Side-chain replacements in a minibinder against D,D-heptose 1,7-bisphosphate phosphatase

The target was D,D-heptose 1,7-bisphosphate phosphatase from Methylobacterium.

Target sequence: MTVRAEAGPPVAGPLVFLDRDGTLIVERHYLGDPAGVTLEDGVAEGLHHLRGARARIAVVTNQSGIARGYFTPAAVAAVHAEVDRQLAREGLHLDGWYLCPHGPQDGCRCRKPAPGLVEAACRDLACDPAGCFVIGDKSSDVDLATRVGGTGILVSRAPEAARSGSLAVPSFRDAARTVTRLWRERQRASDDVGRVCA

Starting binder sequence: SDEEHKKIVKETLEEILSQFKSGKINLIQLDKLFDSLADIVLSNLSEEVQEYFKKELKKVEAEAKKHQKFKEKYFGIN

The two are predicted to dock like this:
């Protein structure tokens, strides 16, 4: 009789939340027209890298332009559909879009750094946000990560000027590499799961 | 301190509004600055300063909307 170590459930890759503007796509300040969608440099490469690590990837974005009347929710959905289309041409997909439609004075639970968008995504994905990664270009993204028990990675053109103690990198490509490095280090520290020890 | 941070928040909002009313910045730039300040305040400062900020922002936004409606009435700016 052969004793087999049960293969544990497949260890899912990192759970990653992305900001949209200035991180995934070029910042256009209240973008309501799909024609303005341009992926940030290094995004396709970075997303392929994350997918190679089996990441689950959701976008969490503050869209105060809805509350301010610059565009409708339908216009934002059209922008997101165009992002999905451009990513699909690269063989990429996102696991979901989560947006806050409120202004900063509205007292909602969803405007970052409040955790509501991450909570909604985690309900849909049936996962725990603890140990997630948040990639964004604003302090609200880093603080969001802290509030949900994850790690924030700031994309900044001047990463040496970032707040002390934060992980700051110059590009989305570098952020993706940082996520996978930290995730793999975590997995190596835990790789005893499923081994038969002598 | 919270009181020093509240003073800085109020002065910053008033300066942004002043630049908008003088025409140095447009409505989109105004709202971008409000969102940027909000990201800083809501991420880095105490709950008391955050609540103060929200109250002051409502006042400043109301004044900016009043000024924008005046411009639209007399100058046809949409």

All structures and outcomes here were computed rather than measured, and real binding may differ.

The starting binder served as the first template, meaning the best design so far, and received I16L/K32S/A38S. I16 in helix 1 had no lasting target contact. In helix 2, K32 hydrogen-bonded to target H29 and Y30, and A38 rested against target P104. Predicted affinity fell, and the mutant could not be placed reliably. A polar serine may have suited the proline ring less well than alanine, although any of the replacements could have been responsible.

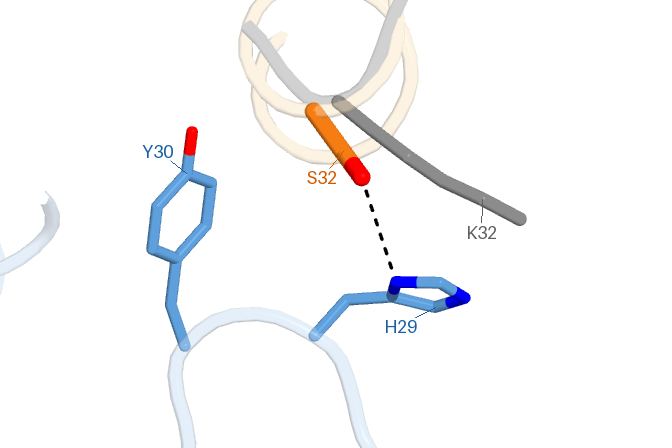
K32S near target H29 and Y30, with the old side chain gray, the new one orange and target residues blue. Here and below, any dashes link polar atoms that lie close in one sampled model; only those that persist from model to model count as bonds in the text.

D31M/D35M/K54Y changed two helix 2 aspartates and a helix 3 lysine that lay against target Q105. D31 bonded to target Y30, R68 and Y70, and D35 to target Y30, S64, R68 and R111. The mutant was predicted to engage the target far less strongly than the template, with no dependable binding mode. Methionine cannot form salt bridges, so the arginines probably lost their charge partners.

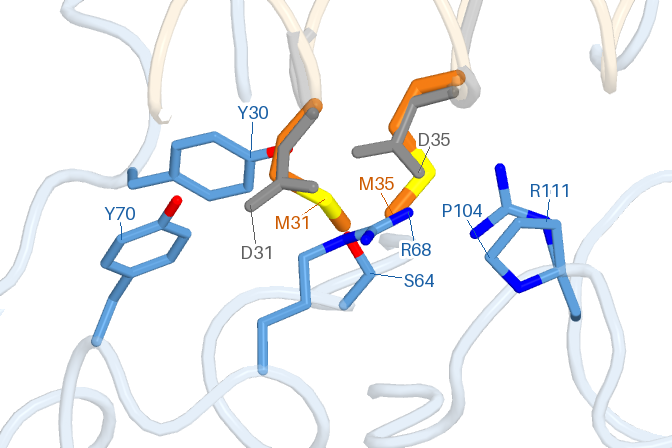
D31M and D35M laid onto the template's pose, near target Y30, S64, R68, Y70 and R111.

D31K/D35E/I40L altered the same aspartates, along with I40, which only grazed target S139. Compared with the template, the mutant showed a large loss of predicted affinity, and its position was uncertain. Lysine would have put a positive charge beside target R68, while glutamate may have been too long for the bonds D35 made.

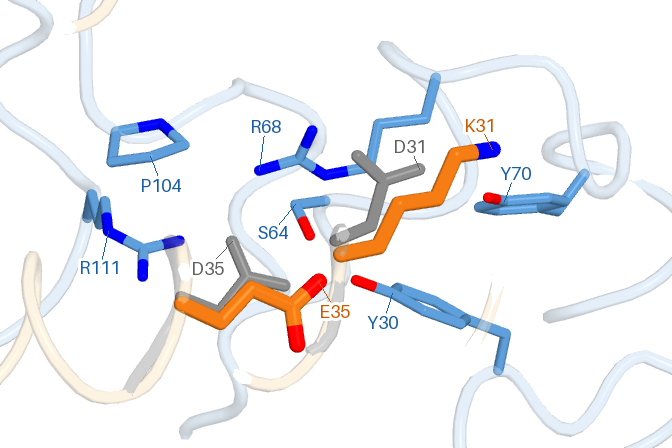
D31K and D35E laid onto the template's pose, near target Y30, R68, Y70 and R111.

In D39N/N44H/L57I, binder D39 had formed a salt bridge with target R111, N44 had brushed target S139 and R163, and L57 had leaned on target P104 and Q105. Modelled binding was greatly weakened, and no trustworthy complex emerged. Asparagine keeps aspartate's shape without its charge, so losing the bridge was one plausible cause.

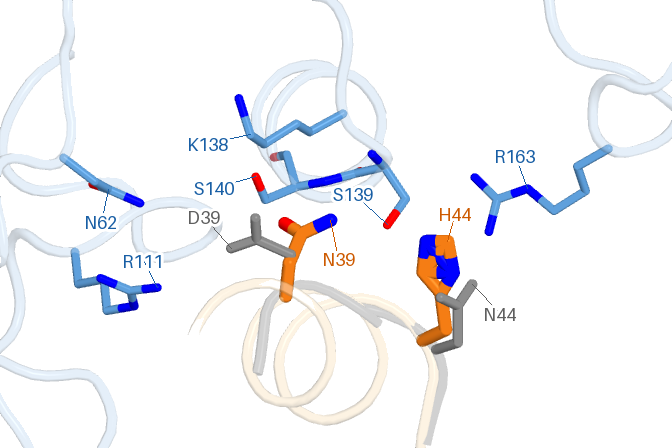
D39N and N44H laid onto the template's pose, near target R111, S139 and R163.

F34S/D39E/I40M changed the D39 that paired with target R111, plus two residues marginally in contact with target R68 and S139. Predicted affinity dropped. E39 lay against target K138 and hydrogen-bonded to S140 instead of bridging to R111. S34 still skimmed target R68, M40 had no lasting contact, and binder K32 lost its backbone hydrogen bond to target Y30. The longer acid apparently reached different partners without making up for the losses.

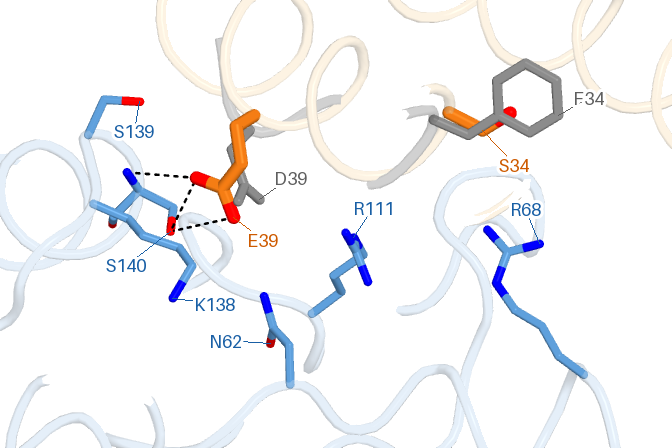
F34S and D39E near target R68, R111, K138 and S140.

E14K/I28K involved a helix 1 glutamate with no regular target contact and an isoleucine nestled against target Y30 and Y70. The mutant was predicted to bind far less strongly than the template and could not be positioned with confidence. The contacts did not show which replacement was responsible. Together they made the binder more positive, which may have mattered opposite an arginine-rich site.

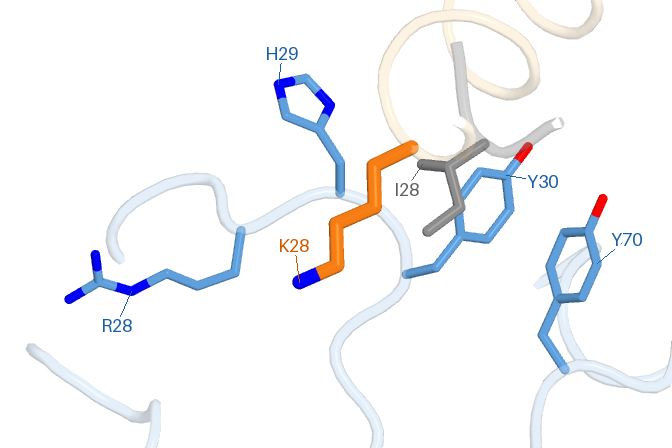
I28K near target H29, Y30 and Y70.

D31W/K32L/D39T replaced the binder's salt-bridge partners for target R68 and R111, and the lysine beside target H29. The mutant showed a steep loss of computed affinity, with no reliable placement. Two charge pairs were removed at once, and tryptophan may also have crowded the space between the target's tyrosines and R68.

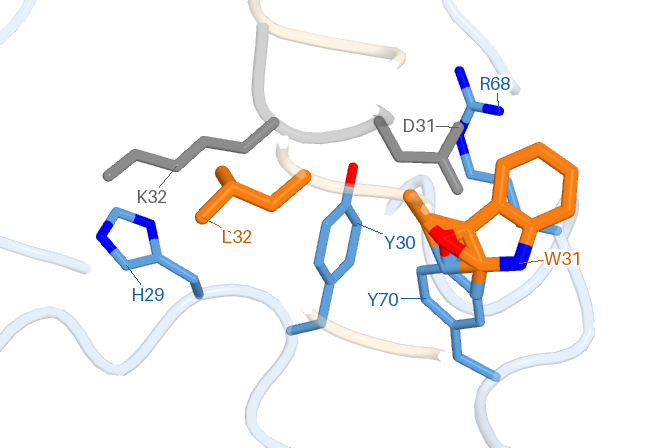
D31W and K32L near target H29, Y30, R68 and Y70.

In Q19L/L42N/K54R, binder Q19 had no steady contact, L42 had a backbone hydrogen bond with target R147, and K54 touched target Q105. Predicted binding improved, and this mutant became the template. N42 kept the R147 bond and added contact with target P113, R54 reached target G107 as well as Q105, and L19 still had no steady contact. Asparagine may have fitted this partly polar edge better, and arginine may have covered more of the loop, but neither was tested alone.

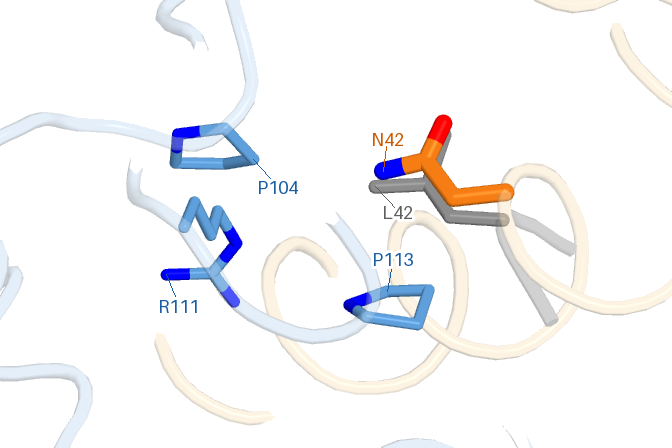
L42N near target P104, R111 and P113.

I28P/K32P/N44K was made on the new template, where I28 lay against target Y30 and Y70, K32 against target H29 and Y30, and N44 hydrogen-bonded to target R163. Predicted affinity fell sharply, leaving the binding mode unresolved. Proline lacks a backbone amide hydrogen and could have distorted helix 2, while lysine would have faced a like charge in R163.

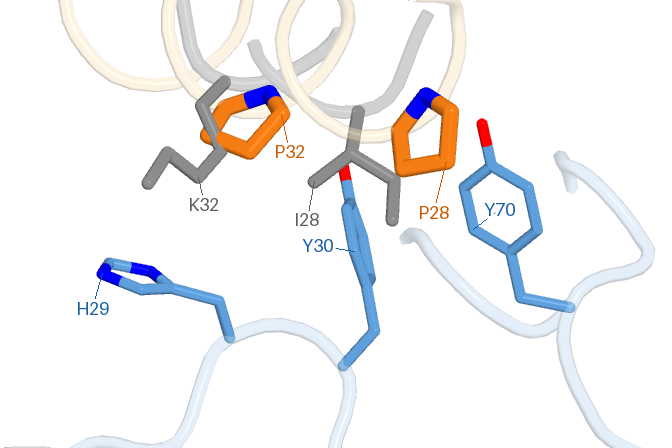
I28P and K32P near target H29, Y30 and Y70.

L27M/D39T/N44W changed a leucine just within reach of target Y70, the aspartate contacting target R111 and S140, and the asparagine bonded to target R163. The mutant engaged the target much less strongly in the prediction, and no convincing complex formed. Threonine could not keep the salt bridge, and tryptophan was probably a poor substitute for a small hydrogen-bond acceptor.

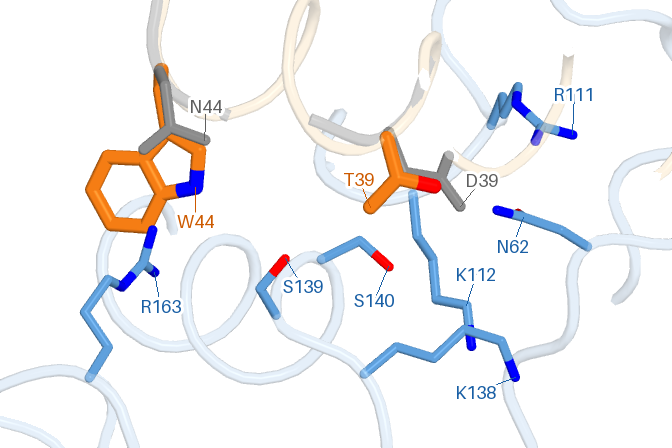
D39T and N44W laid onto the template's pose, near target R111, S140 and R163.

F34L/D35G/D39S altered a phenylalanine at the fringe of target R68 and P104, and both aspartates paired with target R111. Relative to the template, the expected loss of affinity was large, and the placement was unreliable. R111 would have been left without an acidic partner, and glycine may also have loosened the helix.

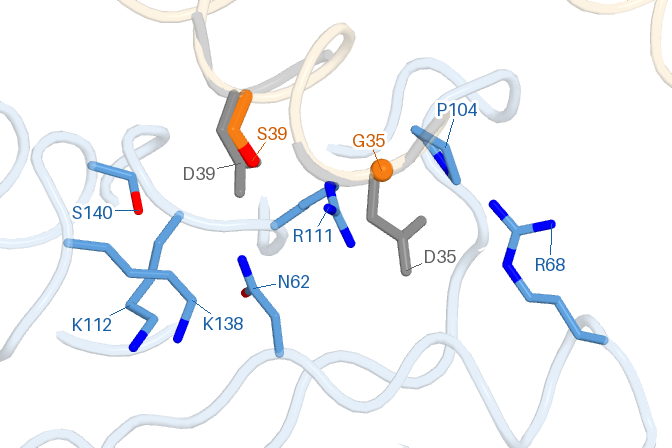
D35G and D39S laid onto the template's pose, near target R68, R111 and S140.

In S43Y/E61A, binder S43 had sat against target D143, while E61 in helix 3 had bridged to target R68 and hydrogen-bonded to Q105. Modelled binding was weakened. Y43 touched target P113 as well as D143, and A61 had no lasting contact. Alanine may have been too short to reach Q105, or the tyrosine ring too bulky for its spot.

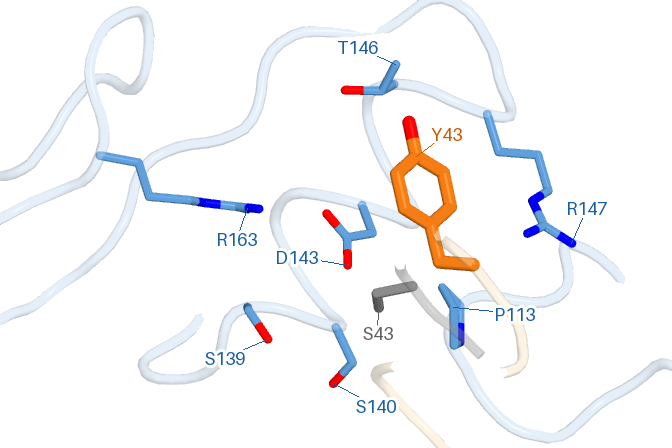
S43Y near target P113, D143 and R147.

D31E/D39E/N42A lengthened the acids paired with target R68 and R111 and shortened the residue contacting target P113 and R147. Predicted affinity went down steeply, with no dependable pose. Both negative charges were retained, which suggested that their exact reach mattered, though N42A could also have contributed.

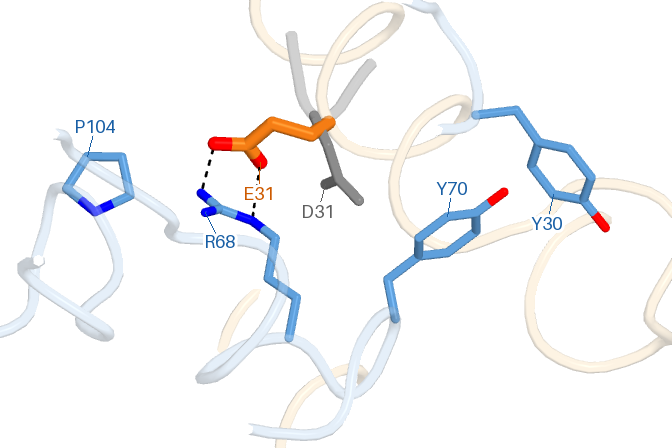
D31E near target Y30, R68 and Y70.

K32A/E61M replaced the lysine lying against target H29 and Y30 and the glutamate bonded to target R68 and Q105. The mutant was predicted to engage the target more strongly and became the template. A32 made a backbone hydrogen bond to target Y30, and M61 rested on target Q105. Neither the lysine side chain nor this salt bridge seemed essential. Alanine favors helices and may have let the backbone settle against Y30, while methionine retained the reach that A61 had lacked.

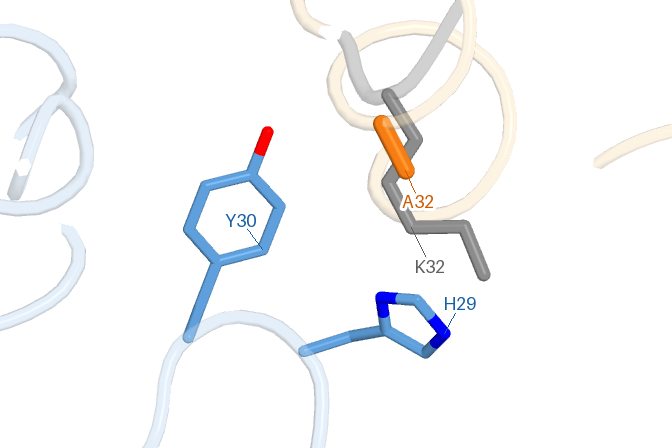
K32A near target H29 and Y30.

D35E/Q50N changed the aspartate bonded to target Y30, S64, R68 and R111, and a helix 3 glutamine without steady contacts. Compared with the template, the mutant suffered a large loss of predicted affinity. E35 kept target S64 and R111 and touched P104, but lost its bonds to Y30 and R68. Binder A32, D39 and S43 also lost contacts with target Y30, S140 and S139, respectively. Since N50 made no steady contact either, the likeliest explanation was that the extra methylene at position 35 nudged helix 2 out of place.

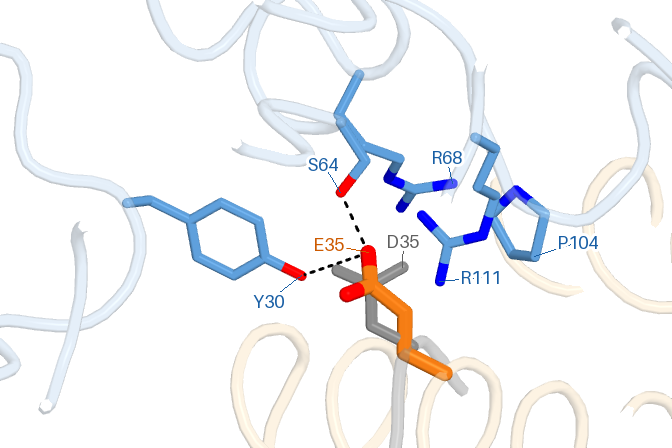
D35E near target Y30, S64, R68, P104 and R111.

F20H/V60I changed residues in helices 1 and 3 that had no consistent target contact. Predicted binding was essentially unchanged, and the template was kept. Neither new side chain engaged the target, which probably explained the tolerance.

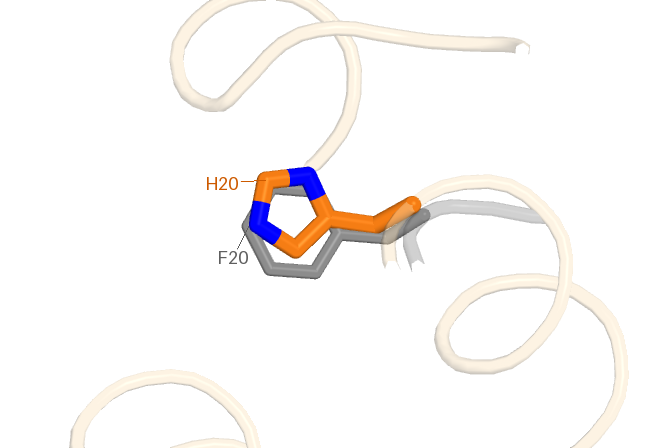
F20H, with no target residue close enough to be drawn.

In L27I/I28K/S36E, binder L27 had grazed target Y70, I28 had lain against target Y30 and Y70, and S36 had no steady contact. Predicted affinity rose, and the replacements were kept. I27 and K28 touched the same tyrosines as before, and E36 made no lasting contact, so the contacts did not explain the gain. Lysine's hydrocarbon stem can lie along aromatic rings, and E36 may have offset its charge. The earlier loss with E14K/I28K therefore seemed to reflect E14K or the surrounding sequence.

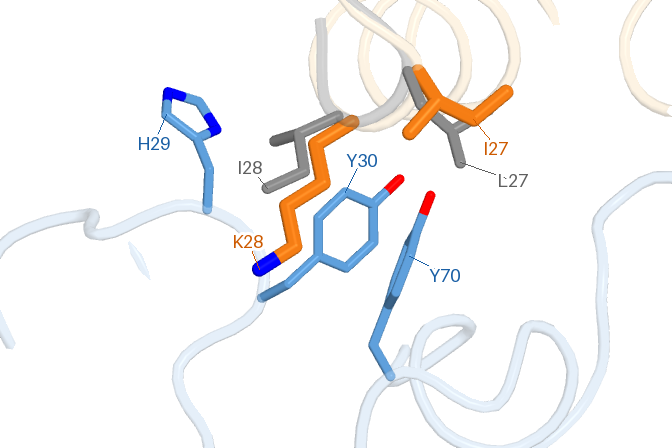
L27I and I28K near target H29, Y30 and Y70.

That mutant was the best overall and was predicted to bind far better than the starting design, with a confidently modelled interface. It carried Q19L/L27I/I28K/K32A/S36E/L42N/K54R/E61M.

Final binder sequence: SDEEHKKIVKETLEEILSLFKSGKINIKQLDALFDELADIVNSNLSEEVQEYFRKELKKVMAEAKKHQKFKEKYFGIN

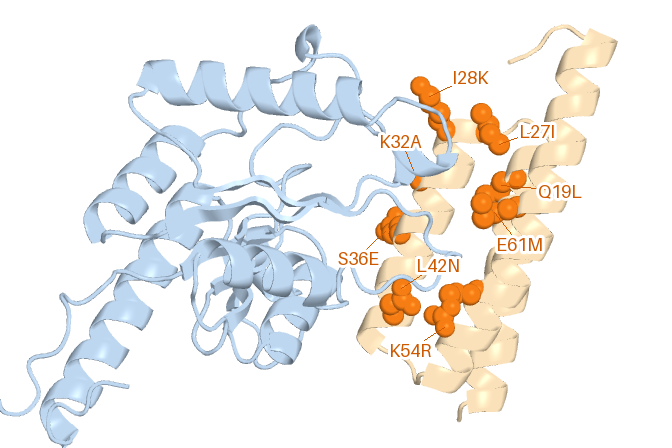
The final complex, with the target pale blue, the binder pale orange and side chains that differ from the start as orange spheres.

The predictions favored a row of aspartates along binder helix 2: D31 facing target Y30, R68 and Y70, D35 facing target Y30, S64, R68 and R111, and D39 facing target R111 and S140. Every mutant that changed one of them fared worse, even with glutamate, although each also carried other replacements. Both charge and short reach appeared to count.

Around that row, the favored binder had isoleucine or lysine at 28 against the target's tyrosines, alanine at 32 by target Y30 and at 38 by P104, and small polar residues at 42, 43 and 44 toward target P113, D143, R147 and R163. On helix 3, the long side chains of R54, L57, K58 and M61 covered the target loop around Q105. The predictions argued against neutralizing, reversing or lengthening the three aspartates and, more tentatively, against prolines or glycine in helix 2 and bulky rings at 43 or 44.